# Substitutions in a nanobody against a transposase zinc finger

The target was the zinc finger of transposase IS204/IS1001/IS1096/IS1165 from Sphingomonas.

Target sequence: MGANTRLDSLSDLIKHKANVKLICPCGRVHIFDAERLNRYALLRSWNTQLEALRYRVRCTECQGRGVRLKATPEPPTLADPFPRTEVEWKRLHRRLRG

Starting nanobody, numbered sequentially along the chain: EVQLVESGGGLVQPGGSLRLSCAASGFTISTYVMSWVRQAPGKGLEWIGTIYADGNIDYNPSLKSLVTISRDNSKNTLYLQMNSLRAEDTATYYCAALDTKYKLFILGLFPYWGQGTTVTVSS

This is the structural model for those sequences.
Amino acid sequence: MGANTRLDSLSDLIKHKANVKLICPCGRVHIFDAERLNRYALLRSWNTQLEALRYRVRCTECQGRGVRLKATPEPPTLADPFPRTEVEWKRLHRRLRG
Amino acid sequence: EVQLVESGGGLVQPGGSLRLSCAASGFTISTYVMSWVRQAPGKGLEWIGTIYADGNIDYNPSLKSLVTISRDNSKNTLYLQMNSLRAEDTATYYCAALDTKYKLFILGLFPYWGQGTTVTVSS
């Protein structure tokens, strides 16, 4: 990625075929699919800037204080919590809307 | 097979208290991250708090004085104690669970959810 590339939001990451790497100060790392995270964030009406998203994530051990988010070409971590089918996405959407 | 079943919801008067239960099967609750989440009618999800495998609890700061999360490992059950209830606490309350193989998680996005239990606060 070049020095002039803007990678500030999920839409930027998607445009450049990148994923989101989350890094906890405790050393734990997880990589989320940028397209699926963007879809979920939009369902929640969240700001999709990476700096805003840092407040929406937690570490399973140290409770997520100070997690960093950055672009990565690496594939998503195998343990992926997102819906795998459109049916599952619709079910999630209904739960989120009430 | 992982299952979560909430119970204990109902009608309660303002100022009242209520304890919700979330019975888990298919896993041992002390080995998972578990959360309580609520959704008021027509509103989005609101995170209440998370209990980690080691027993540490992280609360939504705006709700911390009103709620207490606990668990009973012998009954494999998670609890939410709510006090000083107001009409704005009317919601469907869900428990949700995540295997610790997930190193980090996204608030409100859990692979396992209960069906929810409804609390109505009305005078």

All structures and outcomes described here came from computation, and none was measured by experiment.

## L104F/F105G/L109V

Scoring of L104F/F105G/L109V placed its predicted affinity far below that of the starting design, which remained the running best. All three positions lay in CDR3. Binder Leu104 had nestled among target residues including Leu22, His30 and Val67. Phe105 had rested on target Arg58, Cys59 and Thr60, and Leu109 on target Tyr40, Pro81 and Phe82.

The variant could not be placed reliably on the target, so its contacts were unknown. Glycine may have loosened the loop and valine may have been too short, but no single substitution could be blamed.

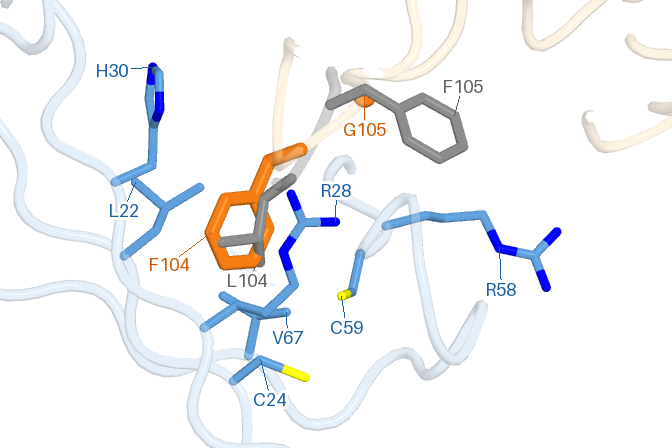
L104F and F105G, with old side chains in gray, new ones in orange and target residues, including Leu22, His30 and Arg58, in blue. Here and below, any dashes link polar atoms that lie close in one sampled model; the discussion ignores those that don't recur across predictions.

## L109Q

The predicted affinity class for L109Q was compromised, and leucine was kept. In CDR3, Leu109 had lain against the rings of target Tyr40, Pro81 and Phe82, with its backbone hydrogen-bonded to Tyr40. No dependable model of the new complex emerged. Glutamine is not far from leucine in size, so the likely problem was polarity: an amide gives up favorable contacts with water when pressed against a largely nonpolar surface.

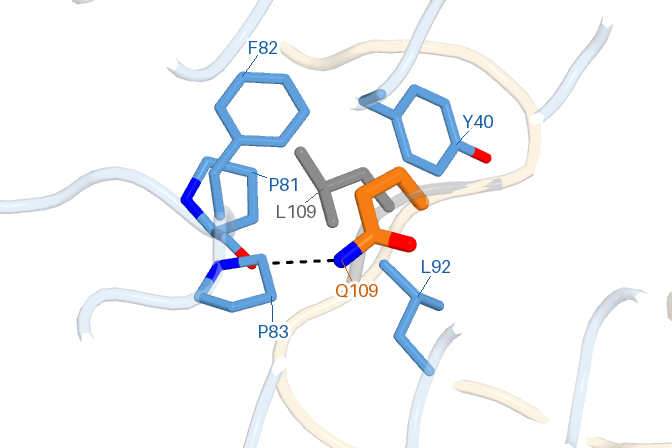
L109Q beside target Tyr40, Pro81, Phe82, Pro83 and Leu92.

## Y52W

For Y52W, the predicted outcome was essentially no change in affinity, and the running best stood. Tyr52, in CDR2, had touched target Thr60 and Gln63. The larger indole reached target Arg58 as well, but binder Leu104 lost its contact with that arginine, and Phe105 drew away from target Cys59. Gains in one loop may have been offset in another.

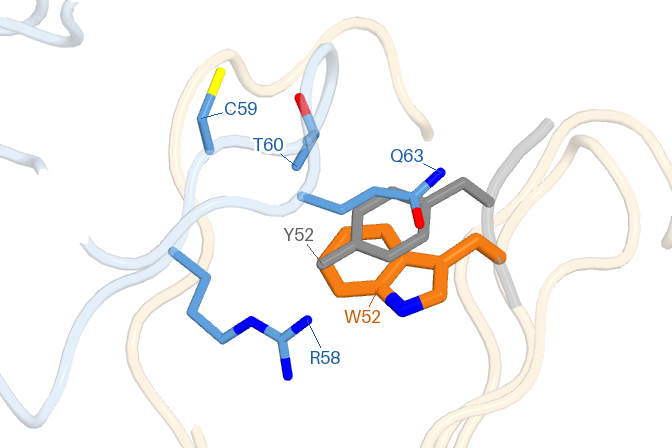
Y52W with target Arg58, Cys59, Thr60 and Gln63.

## F105W/G108K/L109V

Modelling put F105W/G108K/L109V below the running best, and it was set aside. In this stretch of CDR3, Phe105 had paired its backbone with that of target Arg58, while the backbones of Gly108 and Leu109 had hydrogen-bonded to target Tyr40.

The variant's binding geometry was too uncertain to interpret. Glycine permits backbone angles that lysine disfavors, so a distorted turn was one possibility, alongside crowding by tryptophan or poorer packing by valine.

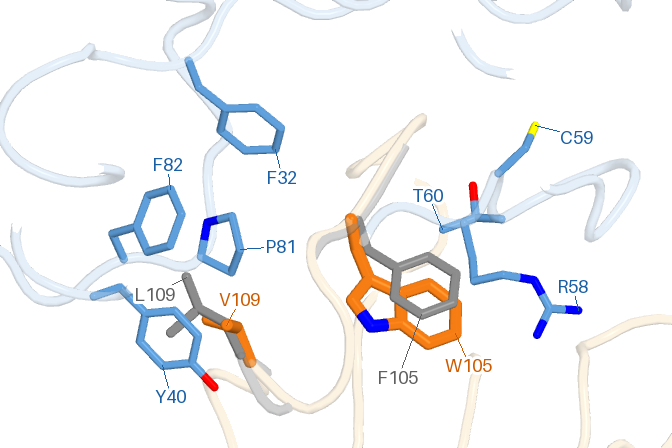
F105W and L109V among target residues including Tyr40, Arg58, Thr60 and Phe82.

## Y52L

The computed affinity class for Y52L was about unaltered, so tyrosine stayed. Leucine preserved the CDR2 contacts with target Thr60 and Gln63 and added the intervening Glu61 and Cys62. In this background, an aliphatic side chain apparently covered the surface about as well as an aromatic one. Touching more residues did not in itself improve the prediction.

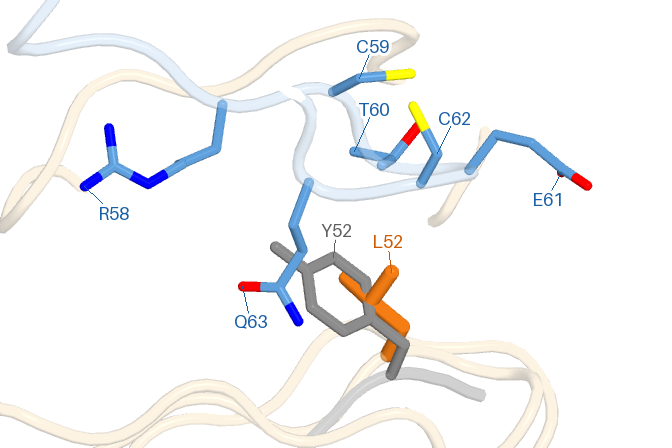
Y52L along the target segment from Arg58 to Gln63.

## L98I

L98I was predicted to bring no real change in affinity and was not carried forward. Leu98, at the base of CDR3, had only grazed target Thr60, and isoleucine made no persistent contact with the target. Exchanging similar side chains at the margin of the interface probably left little to gain or lose.

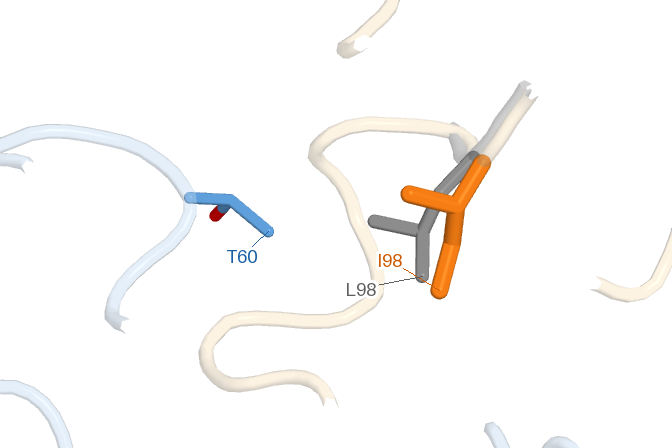
L98I shown with target Thr60.

## Y52R/L107F/G108S

Scoring placed Y52R/L107F/G108S far below the running best in predicted affinity, and it was dropped. Tyr52 of CDR2 had lain against target Thr60 and Gln63. In CDR3, Leu107 had packed against target Arg56 and Arg58 while its backbone bonded to Tyr40, Arg44 and Arg56. Binder Gly108 had also bonded to that tyrosine.

No trustworthy arrangement of the complex was obtained. A new positive charge near target Arg58 may have been repelled, or the CDR3 substitutions may have disturbed those backbone hydrogen bonds.

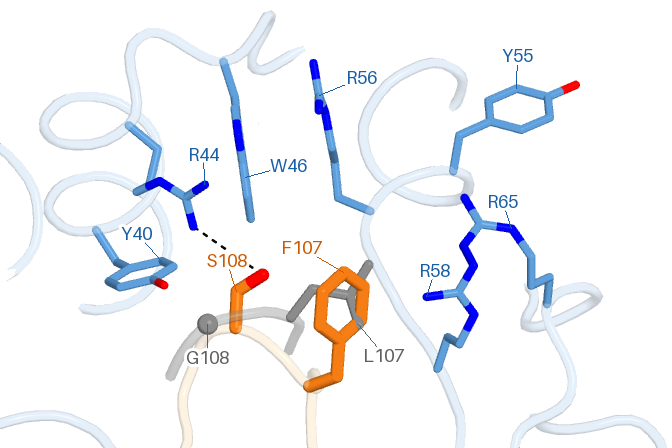
L107F and G108S near target Tyr40, Arg44, Trp46, Arg56 and Arg58.

## K103G/L104F/L107E

The predicted affinity class for K103G/L104F/L107E was greatly improved, and this CDR3 variant became the running best. Lys103 had held a positive charge close to target Arg28. Glycine removed that charge and preserved the backbone hydrogen bonds to target Thr60. Phe104 retained the pocket contacts of leucine and also reached target Cys24 and Phe32. Glu107 kept the backbone bonds of its predecessor, lay against target Trp46 and formed a salt bridge with target Arg56.

Relief of repulsion, fuller packing and charge pairing could each have helped, but their shares could not be separated. L104F had also appeared in the poorly ranked first variant, which showed how little a combined result can say about one member.

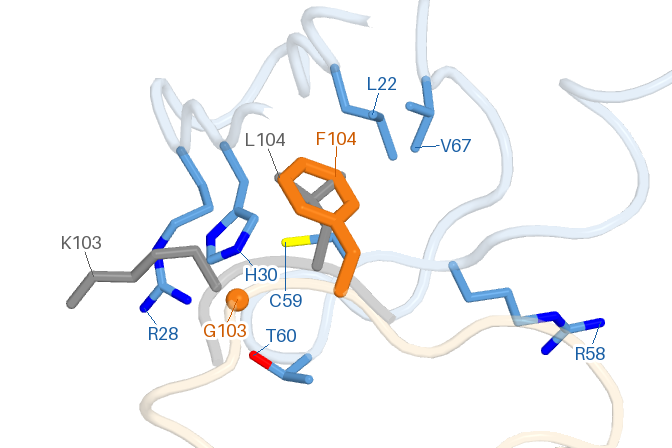
L104F and K103G with target residues including Leu22, Arg28, His30 and Thr60.

## F105L

For F105L, the predicted outcome was a gain of affinity, and leucine joined the running best. This CDR3 position kept its main-chain hydrogen bond with target Arg58 but no longer packed against that residue. Elsewhere, binder Lys101 came into contact with target Ala79, and Ile106 with target Leu37. The local contacts did not explain the gain, although a smaller side chain may have let the rest of the loop settle better.

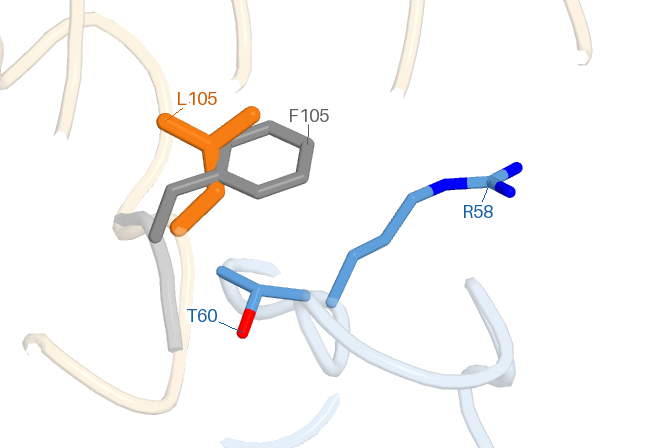
F105L next to target Arg58 and Thr60.

## Y52W with the altered CDR3

Modelling this time placed Y52W above the running best, and it was carried forward. In this background Tyr52 had packed only against target Gln63, whereas tryptophan spanned Arg58, Thr60 and Gln63. Its CDR2 neighbors also engaged target Gln63, Asp54 through a hydrogen bond and Asn56 through packing.

The broad indole probably supplied coverage that tyrosine no longer gave. The same substitution had been neutral in the starting design, so its value depended on the accompanying CDR3 sequence.

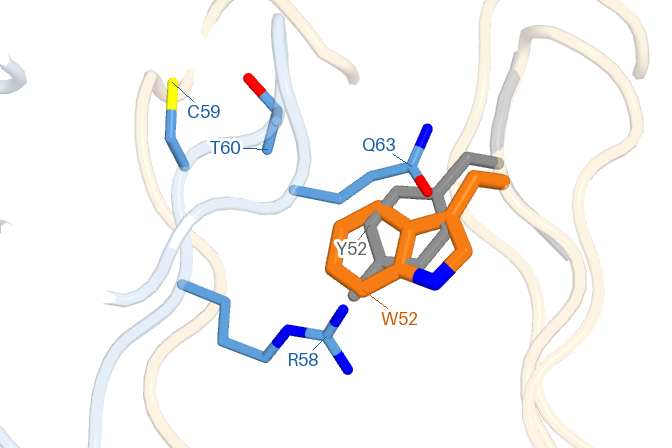
Y52W in the altered CDR3 background, beside target Arg58, Cys59, Thr60 and Gln63.

## W52S

The expected affinity class for W52S was severely compromised, and tryptophan was retained. Serine still touched target Gln63 but no longer reached Arg58 or Thr60. Binder Asp54 and Asn56 also lost their hydrogen bonds to Gln63. This single substitution suggested that the large ring both covered the target and helped position the rest of CDR2.

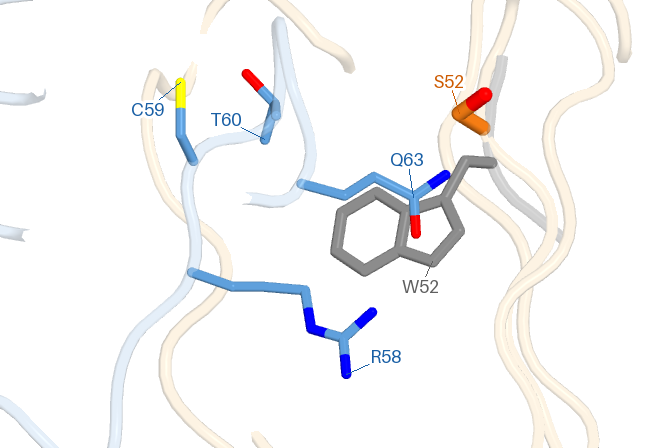
W52S with target Arg58, Cys59, Thr60 and Gln63.

## W52S/G103A/E107K

W52S/G103A/E107K brought a large predicted loss of affinity and was not kept. Ser52 scarcely reached target Gln63, and the neighboring CDR2 hydrogen bonds again disappeared. In CDR3, Ala103 preserved the backbone bonds to target Thr60 and added contacts with Arg28 and His30. Lys107 kept its backbone bonds and packing but lacked the salt bridges that glutamate had made with target Arg44 and Arg56.

A lysine beside those arginines was plausibly unfavorable. However, W52S alone had already caused a large drop, so the cost of the charge reversal remained unresolved.

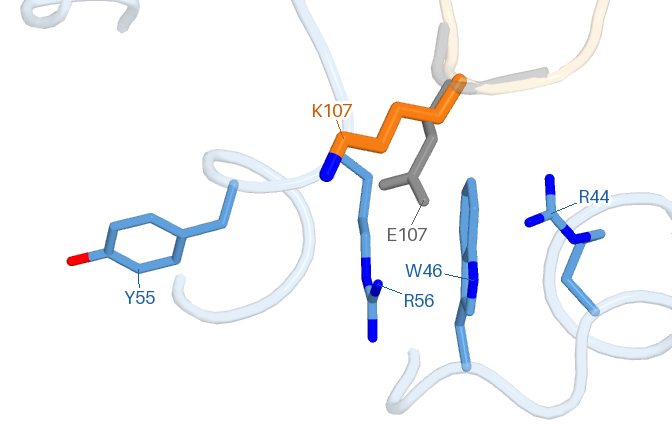
E107K among target Arg44, Trp46, Tyr55 and Arg56.

## D54S/N56T/I106V

Scoring left D54S/N56T/I106V roughly level with the running best in predicted affinity, and it was not adopted. In CDR2, Ser54 and Thr56 only brushed target Gln63, where aspartate and asparagine had made hydrogen bonds. In CDR3, Val106 kept isoleucine's contacts with target Phe32, Tyr40 and Trp46 but fell short of Leu37 and Phe82.

The lost hydrogen bonds seemed to be worth little, perhaps because water could replace them. By inference, the damage from W52S owed more to the missing ring than to these neighboring bonds.

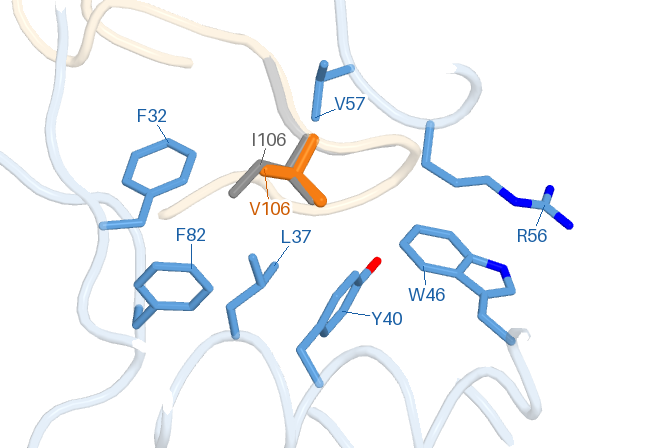
I106V with target residues including Phe32, Leu37, Tyr40, Trp46 and Phe82.

## Y102H

The modelled affinity class for Y102H was essentially unaltered, and tyrosine remained. At this CDR3 position, histidine maintained both the packing against target Ala79, Asp80 and Pro81 and the backbone bond to target His30. It also added a hydrogen bond to the backbone of Ala79. Either ring seemed adequate here, and the new bond may only have repaid the cost of displacing water.

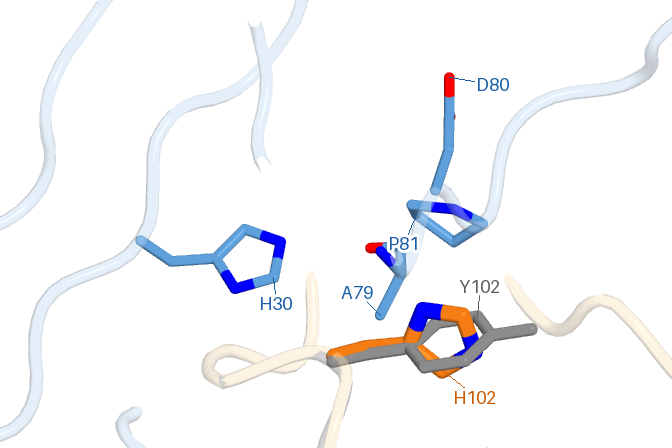
Y102H beside target His30, Ala79, Asp80 and Pro81.

## W52D

For W52D, the predicted outcome was a large loss of affinity, leaving the running best unchanged. Aspartate touched target Gln63 and hydrogen-bonded to it, but gave up the packing against Arg58 and Thr60. Binder Asp54 and Asn56 lost their bonds to Gln63, and the new carboxylate formed no salt bridge with target Arg58. As with serine, a short polar side chain apparently could not replace the broad surface of tryptophan.

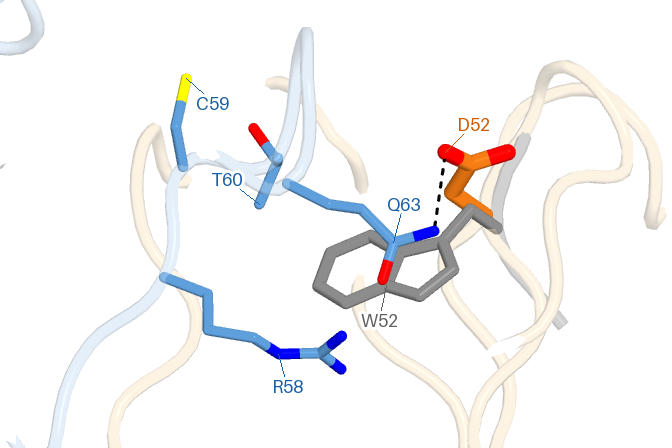
W52D near target Arg58, Cys59, Thr60 and Gln63.

## D58L/F104V/G108P

Modelling ranked D58L/F104V/G108P far below the running best, and it was discarded. In CDR2, replacing binder Asp58 with leucine reduced a salt bridge with target Arg58 to simple packing. In CDR3, Val104 still touched target Leu22, His30 and Phe32 but lost the rest of the pocket, including Cys24, Cys59 and Val67. Pro108 met target Leu96 but lacked glycine's backbone bond to Tyr40, and binder Glu107 lost its salt bridge with target Arg44.

An underfilled pocket, lost charge pairs and a turn constrained by proline were all credible contributors.

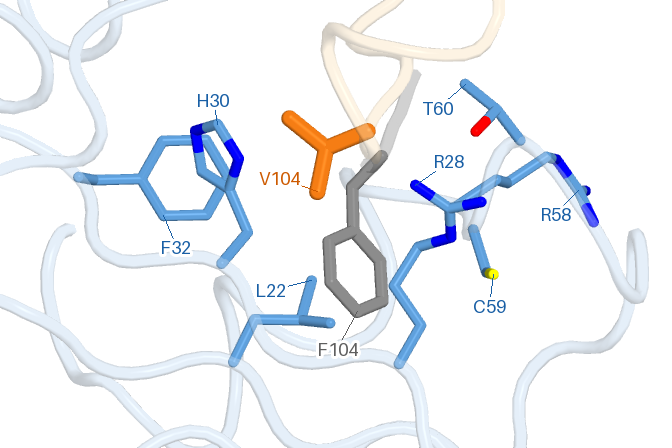
F104V among target residues including Leu22, His30, Phe32 and Cys59.

## L98I/F104N/P111T

The predicted affinity class for L98I/F104N/P111T was severely compromised, and none of these CDR3 substitutions was kept. Ile98 stayed at the fringe of the interface, and Thr111 touched target Pro81 as proline had. Asn104 met only target Leu22, Phe32 and Val57, leaving much of phenylalanine's pocket uncontacted.

A small polar amide in a largely nonpolar cavity was the likeliest cause, especially as L98I had been neutral earlier. A contribution from the other substitutions could not be excluded.

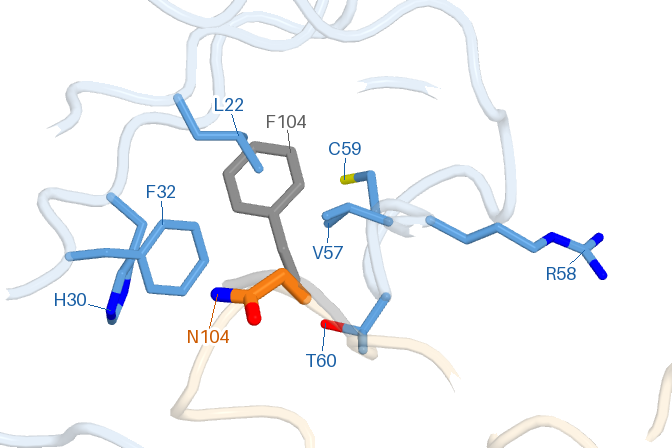
F104N with target residues including Leu22, His30, Phe32 and Val57.

## The final design: Y52W/K103G/L104F/F105L/L107E

The best design overall combined K103G/L104F/L107E with F105L and Y52W, and its predicted binding was far better than that of the starting nanobody.

Final sequence: EVQLVESGGGLVQPGGSLRLSCAASGFTISTYVMSWVRQAPGKGLEWIGTIWADGNIDYNPSLKSLVTISRDNSKNTLYLQMNSLRAEDTATYYCAALDTKYGFLIEGLFPYWGQGTTVTVSS

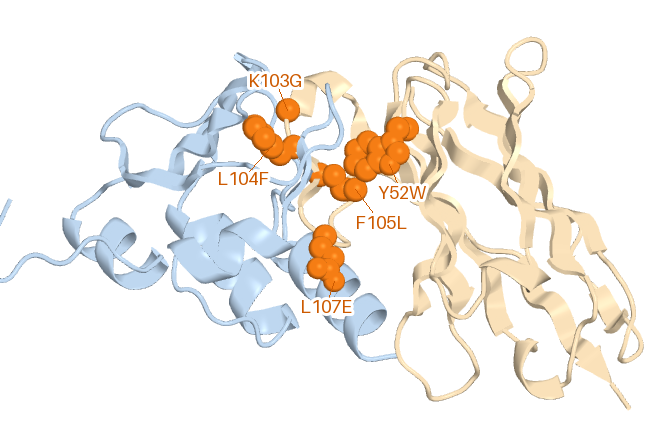
The whole final complex, with the target in pale blue, the binder in pale orange and the side chains that differ from the start as orange spheres.

## What the target wanted from a binder

The predictions favored an interface carried by CDR3 and supported by CDR2. Binder position 104 was best served by a large hydrophobic side chain, with phenylalanine filling the pocket around target Leu22, Phe32 and Val67. The better designs also had glycine at 103, near target Arg28, and glutamate at 107, paired with target Arg44 and Arg56. All three preferences were inferred from combined substitutions.

Single substitutions gave firmer support to leucine over phenylalanine at binder position 105, leucine over glutamine at 109 and, once CDR3 had changed, tryptophan at 52. Positions 54, 56, 98, 102 and 106 tolerated the modest changes tried.

The predictions argued against small polar residues at binder position 52 and a polar side chain at 109. Less directly, they discouraged shrinking residue 104, replacing Gly108 or placing positive charge near the target's arginines. The favored designs all preserved the hydrogen bonds from the CDR3 backbone to target Tyr40, Arg44, Arg56, Arg58 and Thr60.